Designing a minibinder for a Flavobacteriales glyoxalase

The target is a glyoxalase from Flavobacteriales, or possibly one domain of it.

Target sequence: MDKVRPNLPESLVEGNLKEEELFQNMVLRPVIKMQHDILILRVQSHFLSKKVVFHMLDKKKRINAIESAFQNDNQFKKEIQGMILGQLTKEEFLTYLKSERSINKRIIQMVRNRMLDSILELS

Starting binder sequence: SEQEEEDDAAFAVLLGIAADPEARRRLLAGGPLTESDTARALRAMQRAGWGDERAFVERVRRRLRRVRDPDLRRAGIATLDQAYDFLKDY

All structures and binding effects described here are predicted by computation; none is a laboratory measurement.

Binder Gln46 to Ala with Tyr90 to Asp: keep or toss, binding-wise?

Result: Toss; predicted binding is far worse, and the variant finds no reliable placement on the target. In the starting design, Gln46 in helix 3 hydrogen-bonds to the target's Gln24, Asn25 and Arg29, while the terminal Tyr90 rests against its Pro9, Leu12 and Lys33. Alanine cannot make those side-chain bonds and aspartate has no ring to pack, so either change could be responsible.

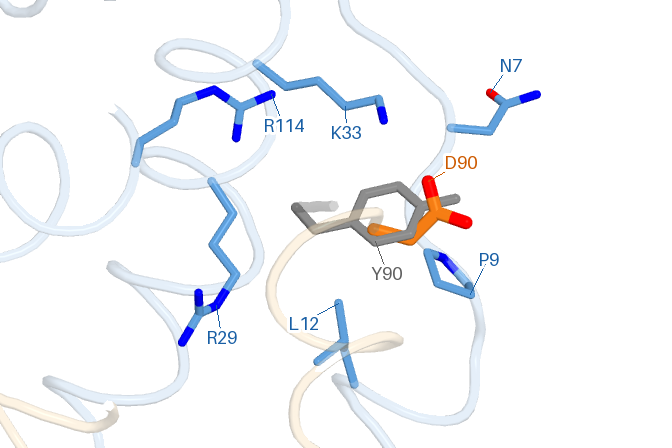
Tyr90 to Asp, laid onto the earlier design's pose near target Pro9, Leu12 and Lys33, with the old side chain gray, the new one orange and target residues blue. Dashes in these pictures mark polar contacts in a single prediction; the text counts only contacts that most of the models share.

Does the Phe86 to Gly variant represent an improvement in binding?

Result: No, a large predicted regression. Phe86 in helix 5 covers the target's Pro9, Ser11 and Leu12, whereas glycine makes no lasting contact. Binder Ala39 and Arg43 also lose hold of target Glu14. Glycine probably leaves this largely nonpolar patch uncovered and may loosen the helix too.

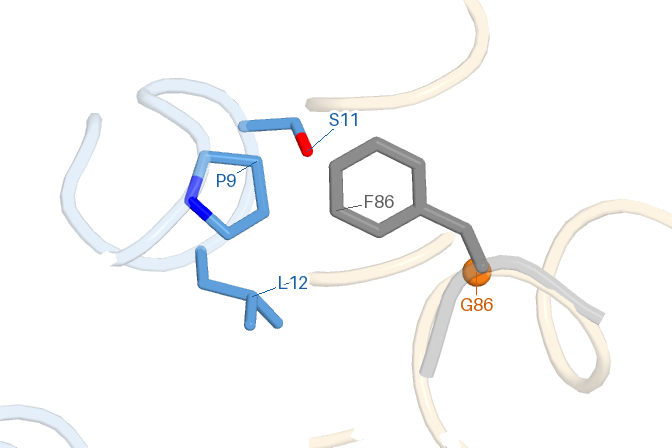
Phe86 to Gly, with target Pro9, Ser11 and Leu12.

Could Arg43 to Lys weaken the interaction?

Result: Unlikely; it is predicted to strengthen it. Arg43 in helix 3 hydrogen-bonds to the backbone of target Glu14 and leans on Leu17. Lysine keeps the positive charge but bonds to the backbone of Asn16 instead. Its slimmer tip may suit this target loop, though the contacts do not clearly explain the gain. This variant becomes the working design.

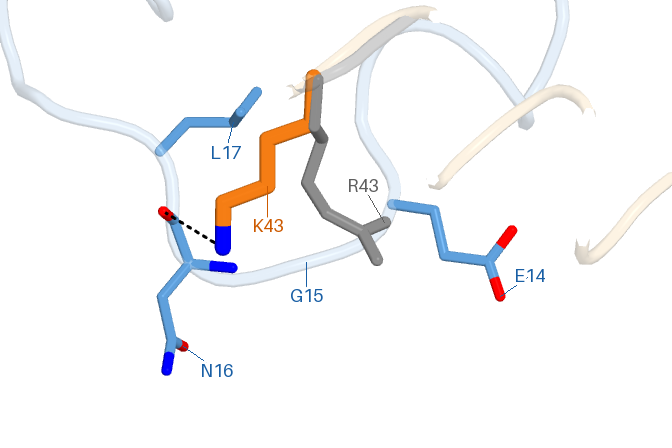
Arg43 to Lys, with target Glu14, Asn16 and Leu17.

Is binding enhanced by Leu42 to Val together with Arg47 to Gly?

Result: No, it is predicted to be greatly diminished. Both sit in helix 3. Leu42 fits against the target's Ser11 and Leu12, but the shorter valine only grazes Leu12. Glycine gives up Arg47's salt bridge to target Glu21 and its hydrogen bond to the Asn16 backbone. Valine and glycine also favor helices less than the residues they replace, and the blame cannot be divided.

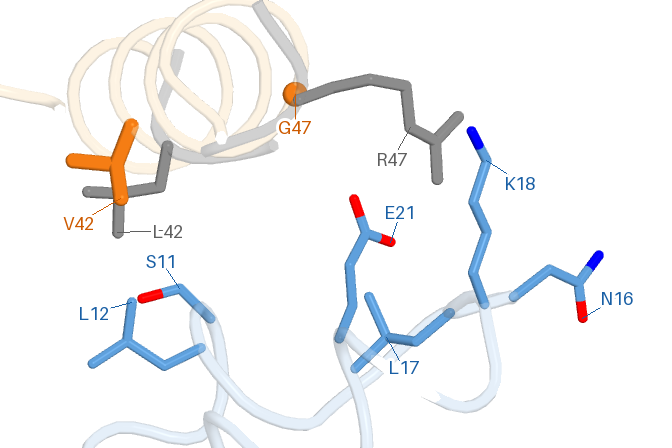
Leu42 to Val and Arg47 to Gly, with target Ser11, Leu12, Asn16 and Glu21.

How does Arg54 to Glu change affinity?

Result: It probably lowers it sharply, and no dependable bound arrangement emerges. Arg54 in helix 4 lies along the target's Asn113 and Leu116 and forms a salt bridge with Asp117. Reversing the charge would put an acid beside an acid, likely turning attraction into repulsion.

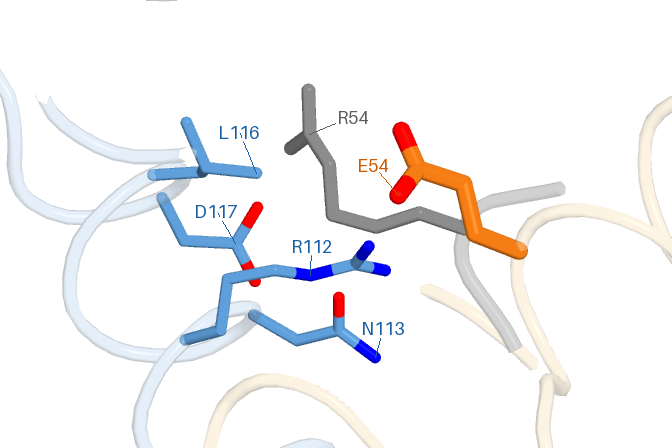
Arg54 to Glu, with target Asn113, Leu116 and Asp117.

Gly51 to Asp with Tyr90 to Phe: keep or toss?

Result: Toss; modelled binding worsens greatly. Phenylalanine preserves Tyr90's packing against the target's Pro9, Leu12, Arg29 and Lys33. Gly51, in the loop after helix 3, only brushes target Arg106, Gln109 and Arg112; aspartate there bonds to Arg106 through its backbone, while binder Phe86 slips off Leu12. A distorted loop is plausible, but this pair does not isolate the cause.

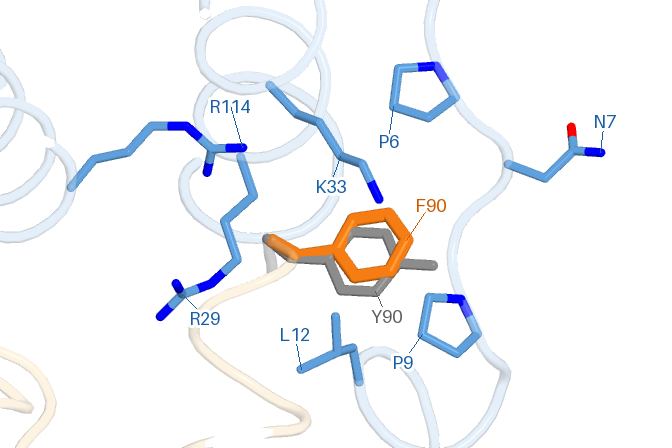
Tyr90 to Phe, with target Pro9, Leu12, Arg29 and Lys33.

Does Phe86 to Val improve binding?

Result: No; predicted binding is neither better nor worse, and the working design keeps Phe86. Valine makes only glancing contact with the target's Pro9 and Ser11 and no longer reaches Leu12. Set beside the glycine variant, this suggests that the position needs some nonpolar bulk but not necessarily a ring.

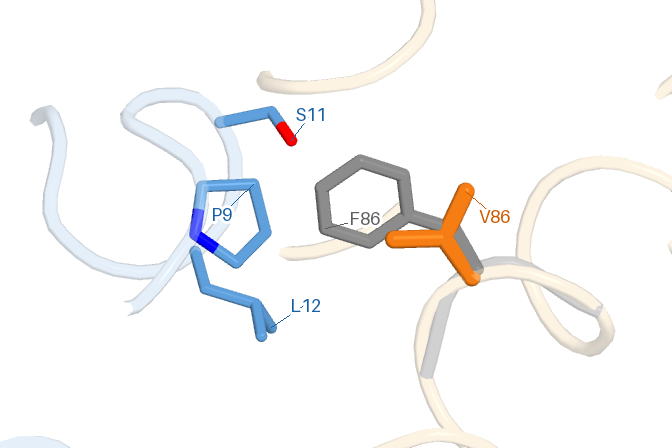
Phe86 to Val, with target Pro9, Ser11 and Leu12.

Could Trp50 to Tyr with Lys88 to Phe weaken the interaction?

Result: Yes, it likely weakens it severely, leaving no trustworthy model of the complex. The loop residue Trp50 spreads over the target's Glu20, Glu21, Gln24 and Arg106, and Lys88 in helix 5 lies against Asp117. Tyrosine offers a smaller ring, and phenylalanine removes a positive charge beside an acid. Either could matter.

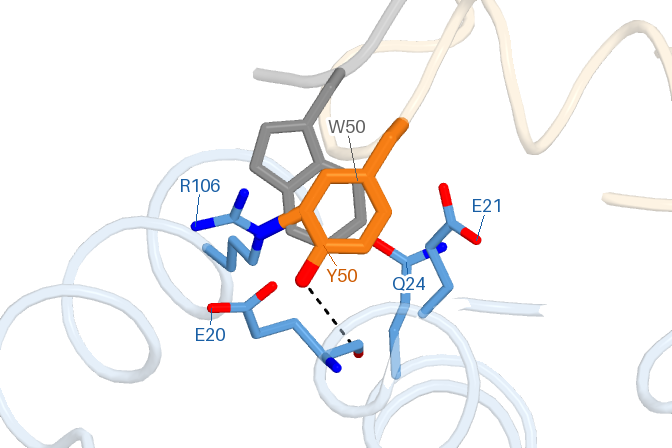
Trp50 to Tyr, with target Glu20, Glu21, Gln24 and Arg106.

Is binding enhanced by Gly51 to Leu with Asp89 to Phe?

Result: No, computed binding is much diminished. Position 89 in helix 5 bonds to target Lys33 through its backbone, and phenylalanine keeps that bond, though it drops a negative charge near the lysine. Leu51 only skims the target's Arg106 and Gln109, while binder Arg47 loses Asn16 and Lys18. The added bulk seems to bring no useful packing.

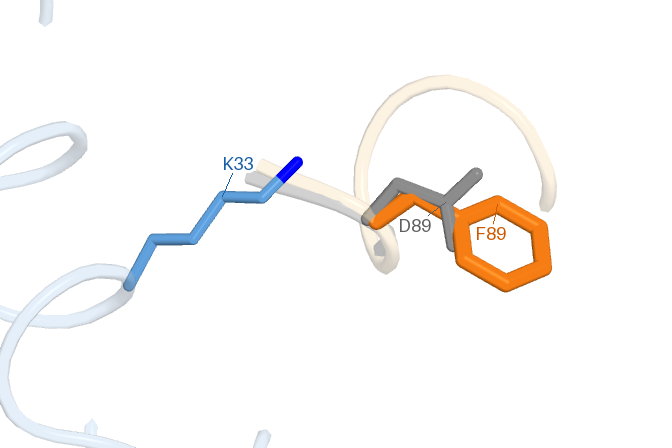
Asp89 to Phe, with target Lys33.

How does Phe86 to His with Asp89 to Val change affinity?

Result: It probably lowers it a great deal. Val89 retains the backbone bond to target Lys33, but histidine fails to settle on Pro9, Ser11 and Leu12, and binder Gln46 loses its bond to Arg29. A polar ring may be a poor match for that patch, although the valine could contribute too.

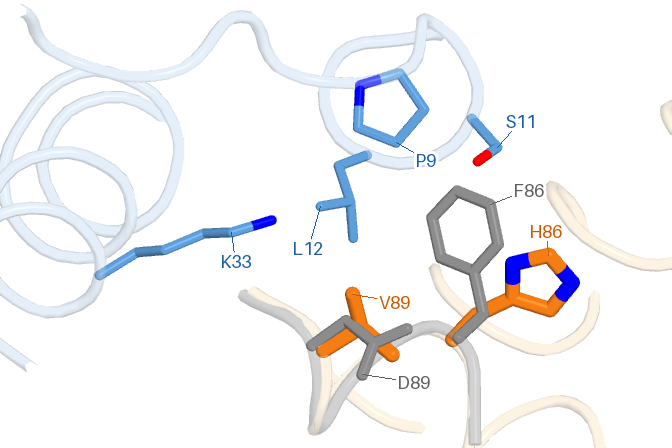
Phe86 to His and Asp89 to Val, with target Pro9, Ser11, Leu12 and Lys33.

Tyr84 to Phe: keep or toss?

Result: Toss; predicted binding falls steeply. Tyr84 in helix 5 both packs against and hydrogen-bonds to the target's Asp117. Phenylalanine lacks only the hydroxyl, yet it loses the bond and hardly meets the aspartate. That small polar group appears to be an important anchor.

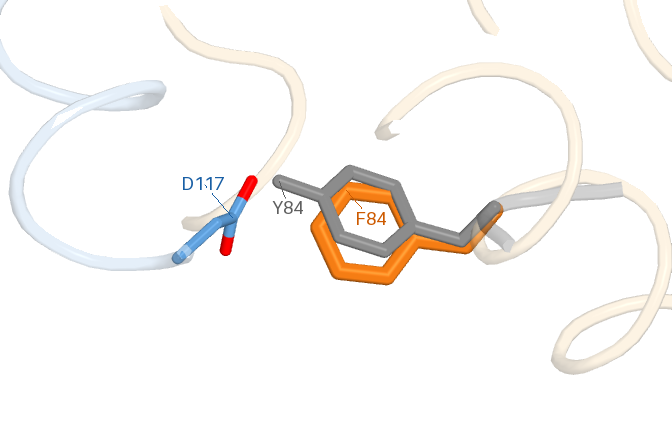
Tyr84 to Phe, with target Asp117.

Does Gly51 to Gln represent an improvement?

Result: No, a large regression in modelled binding. Glutamine makes only faint contact with the target's Arg106 and Gln109, and the binder's neighboring contacts rearrange, with Arg47 coming off Lys18. This change stands alone, so it implicates position 51 directly. Glycine may permit a loop shape that the larger residues resist.

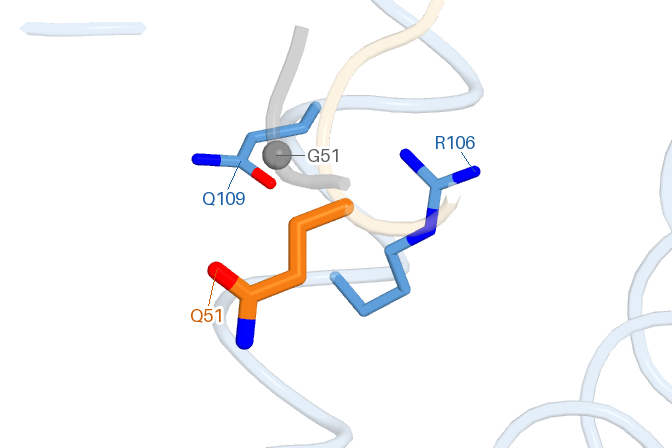
Gly51 to Gln, with target Arg106 and Gln109.

Could Arg54 to Glu with Lys88 to Tyr weaken the interaction?

Result: Yes, it likely weakens it greatly, and the binder has no well-defined position on the target. Both original side chains are positive and touch target Asp117, and neither replacement offers that charge. Glu54 alone already gives this outcome, so little can be learned about Tyr88.

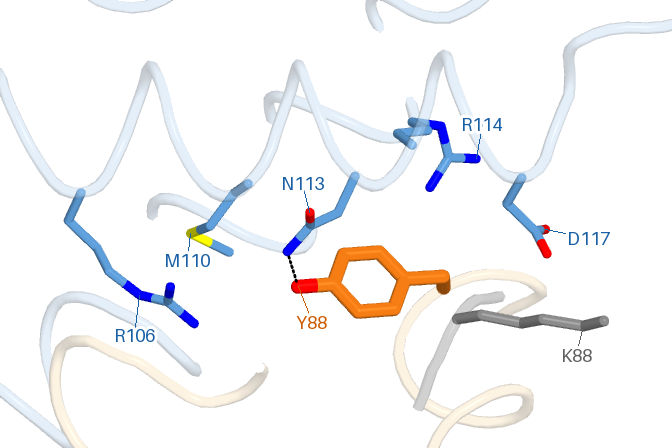
Lys88 to Tyr, with target Asn113, Arg114 and Asp117.

Is binding enhanced by Arg47 to Phe with Arg54 to Lys?

Result: No, it is expected to be far weaker. Lys54 keeps the packing on the target's Asn113 and Leu116 and the salt bridge to Asp117. Phe47 loses the bonds to Asn16 and Glu21, and binder Ala39, Leu42 and Gln46 each shed a contact. The ring may unsettle helix 3, but preserved contacts do not prove the lysine harmless.

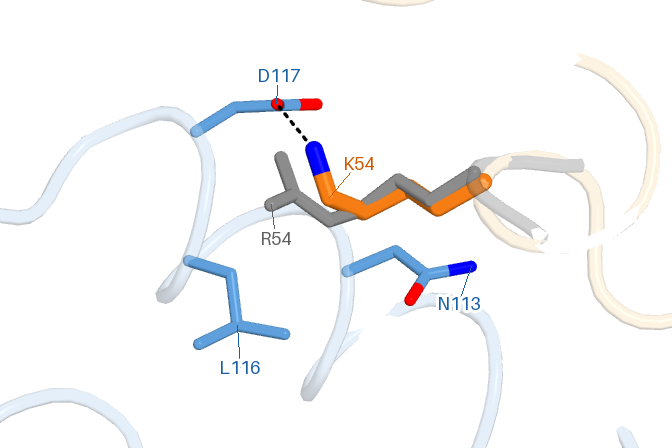
Arg54 to Lys, with target Asn113, Leu116 and Asp117.

How does Arg47 to Thr with Trp50 to Lys change affinity?

Result: It probably raises it, and both changes enter the working design. Thr47 only brushes target Leu17, giving up the Glu21 salt bridge but also ending arginine's like-charge approach to Lys18. Lys50 abandons the tryptophan's packing and itself sits near Lys18, so these local contacts do not explain the gain.

The benefit may come from a resettled interface: binder Glu6 now pairs with target Lys18, Gln46 bonds to the Leu12 backbone, and the Gly51 backbone bonds to Gln24. Arg47 is evidently replaceable in this setting, though neither change can take the credit alone.

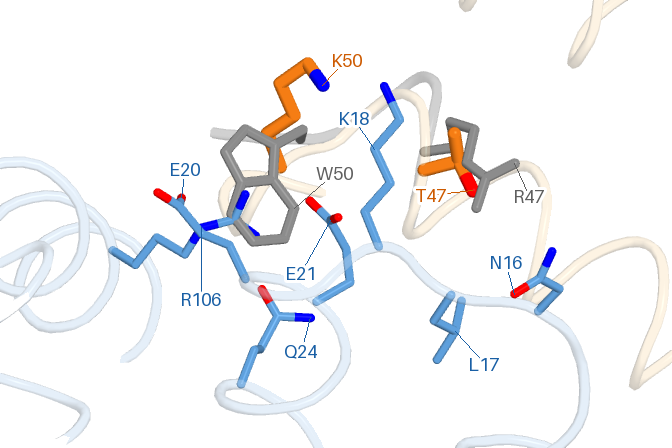
Arg47 to Thr and Trp50 to Lys, with target Leu17, Lys18, Glu21 and Gln24.

Thr38 to Leu with Phe86 to Leu: keep or toss?

Result: Keep; predicted binding improves, and both changes join the working design. Thr38 in helix 3 has no consistent contact, whereas leucine reaches target Ser11. Phe86, by now resting on Pro9 and Ser11, gives way to a leucine that packs on Pro9 and Leu12. Together the leucines seem to cover this patch more fully.

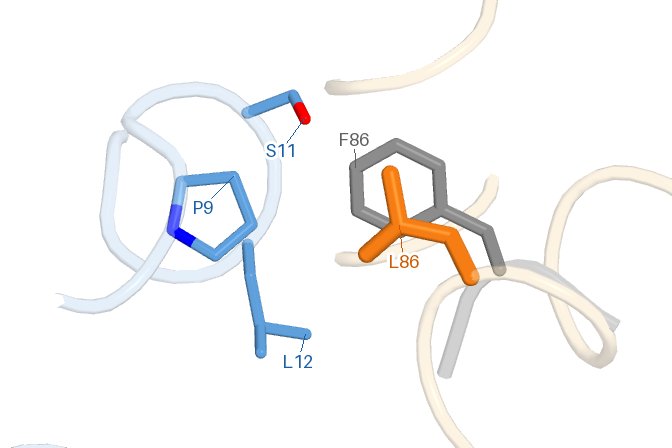
Phe86 to Leu, with target Pro9, Ser11 and Leu12.

Does Lys50 to Tyr with Arg54 to Lys improve binding?

Result: No, a large predicted regression. Tyr50 restores aromatic packing on the target's Glu20, Glu21, Gln24 and Arg106, and Lys54 still pairs with Asp117. However, binder Gly51 trades its bond to Gln24 for one to Gln109, and Leu87 leaves Leu12. The ring may undo the new fit, or lysine may be a poorer anchor than arginine.

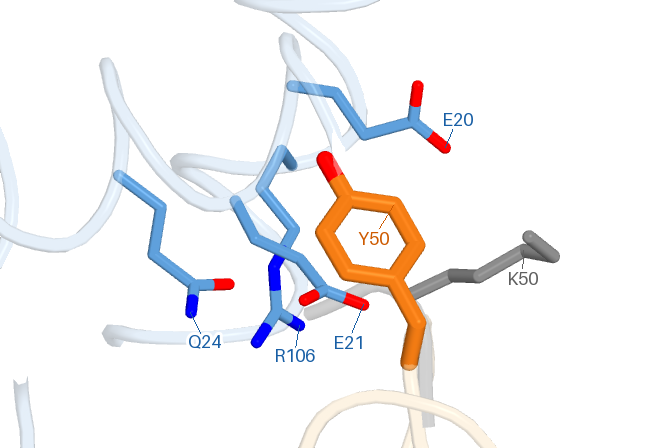
Lys50 to Tyr, with target Glu20, Glu21, Gln24 and Arg106.

Could Ala39 to Leu with Leu87 to Met weaken the interaction?

Result: Yes, it likely weakens it considerably. Ala39 in helix 3 nestles against the target's Ser11 and Glu14, but leucine touches only Ser11, and binder Leu38 and Leu42 both lose that serine. Met87 in helix 5 gives up leucine's packing on Leu12 and scarcely reaches Arg29. Crowding at 39, looser packing at 87, or both could be the cause.

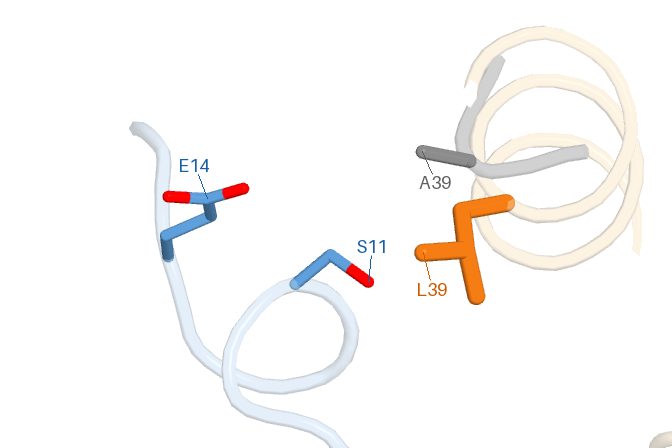
Ala39 to Leu, with target Ser11 and Glu14.

Is binding enhanced by Tyr84 to Val?

Result: No, computed binding is greatly diminished. Valine has neither the reach nor the hydroxyl to hold target Asp117, and binder Leu87 also comes away from Leu12 and Arg29. Together with the phenylalanine variant, this suggests that the tyrosine's hydrogen bond helps secure helix 5.

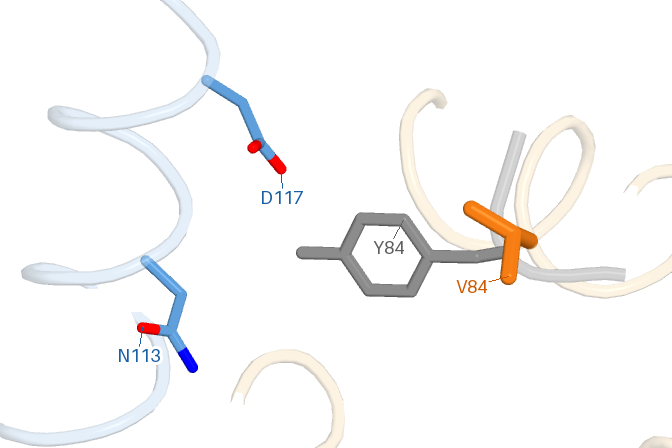
Tyr84 to Val, with target Asn113 and Asp117.

The best design overall carries Thr38 to Leu, Arg43 to Lys, Arg47 to Thr, Trp50 to Lys and Phe86 to Leu. It is predicted to bind far better than the starting design, and its interface is modelled with confidence.

Final binder sequence: SEQEEEDDAAFAVLLGIAADPEARRRLLAGGPLTESDLARALKAMQTAGKGDERAFVERVRRRLRRVRDPDLRRAGIATLDQAYDLLKDY

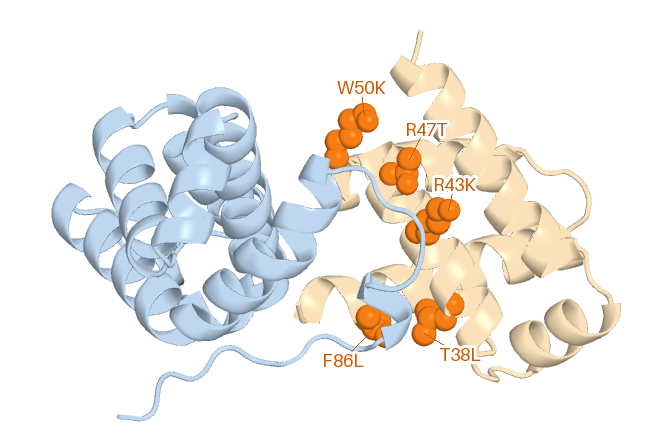
The final complex, with the target pale blue, the binder pale orange and side chains that differ from the start as orange spheres.

Against this target, the predictions favor nonpolar cover over Pro9, Ser11 and Leu12, supplied by binder leucines 38, 42, 86 and 87, a small Ala39 and the ring of Tyr90. Position 86 tolerates valine or phenylalanine but fares badly as glycine. At the target's Asp117, they favor a hydrogen-bonding tyrosine at binder position 84 and a positive arginine at 54, with Lys88 alongside.

Between these regions, the favored design uses polar side chains. Binder Gln46 bonds to target Gln24, Asn25 and Arg29, while the binder's acids meet target bases: Glu2 and Glu6 with Lys18, Asp52 with Arg112, and Glu53 with Arg29. Lysine is preferred to arginine at 43, and Thr47 and Lys50 are favored as a pair.

The clearest things to avoid, by these predictions, are an acid at 54, loss of the hydroxyl at 84, loss of the side chain at 86 and added bulk in place of Gly51. Variants that shorten Leu42 or Gln46, enlarge Ala39 or put a ring at 88 also fare poorly, but each includes a second change, so those warnings are less certain.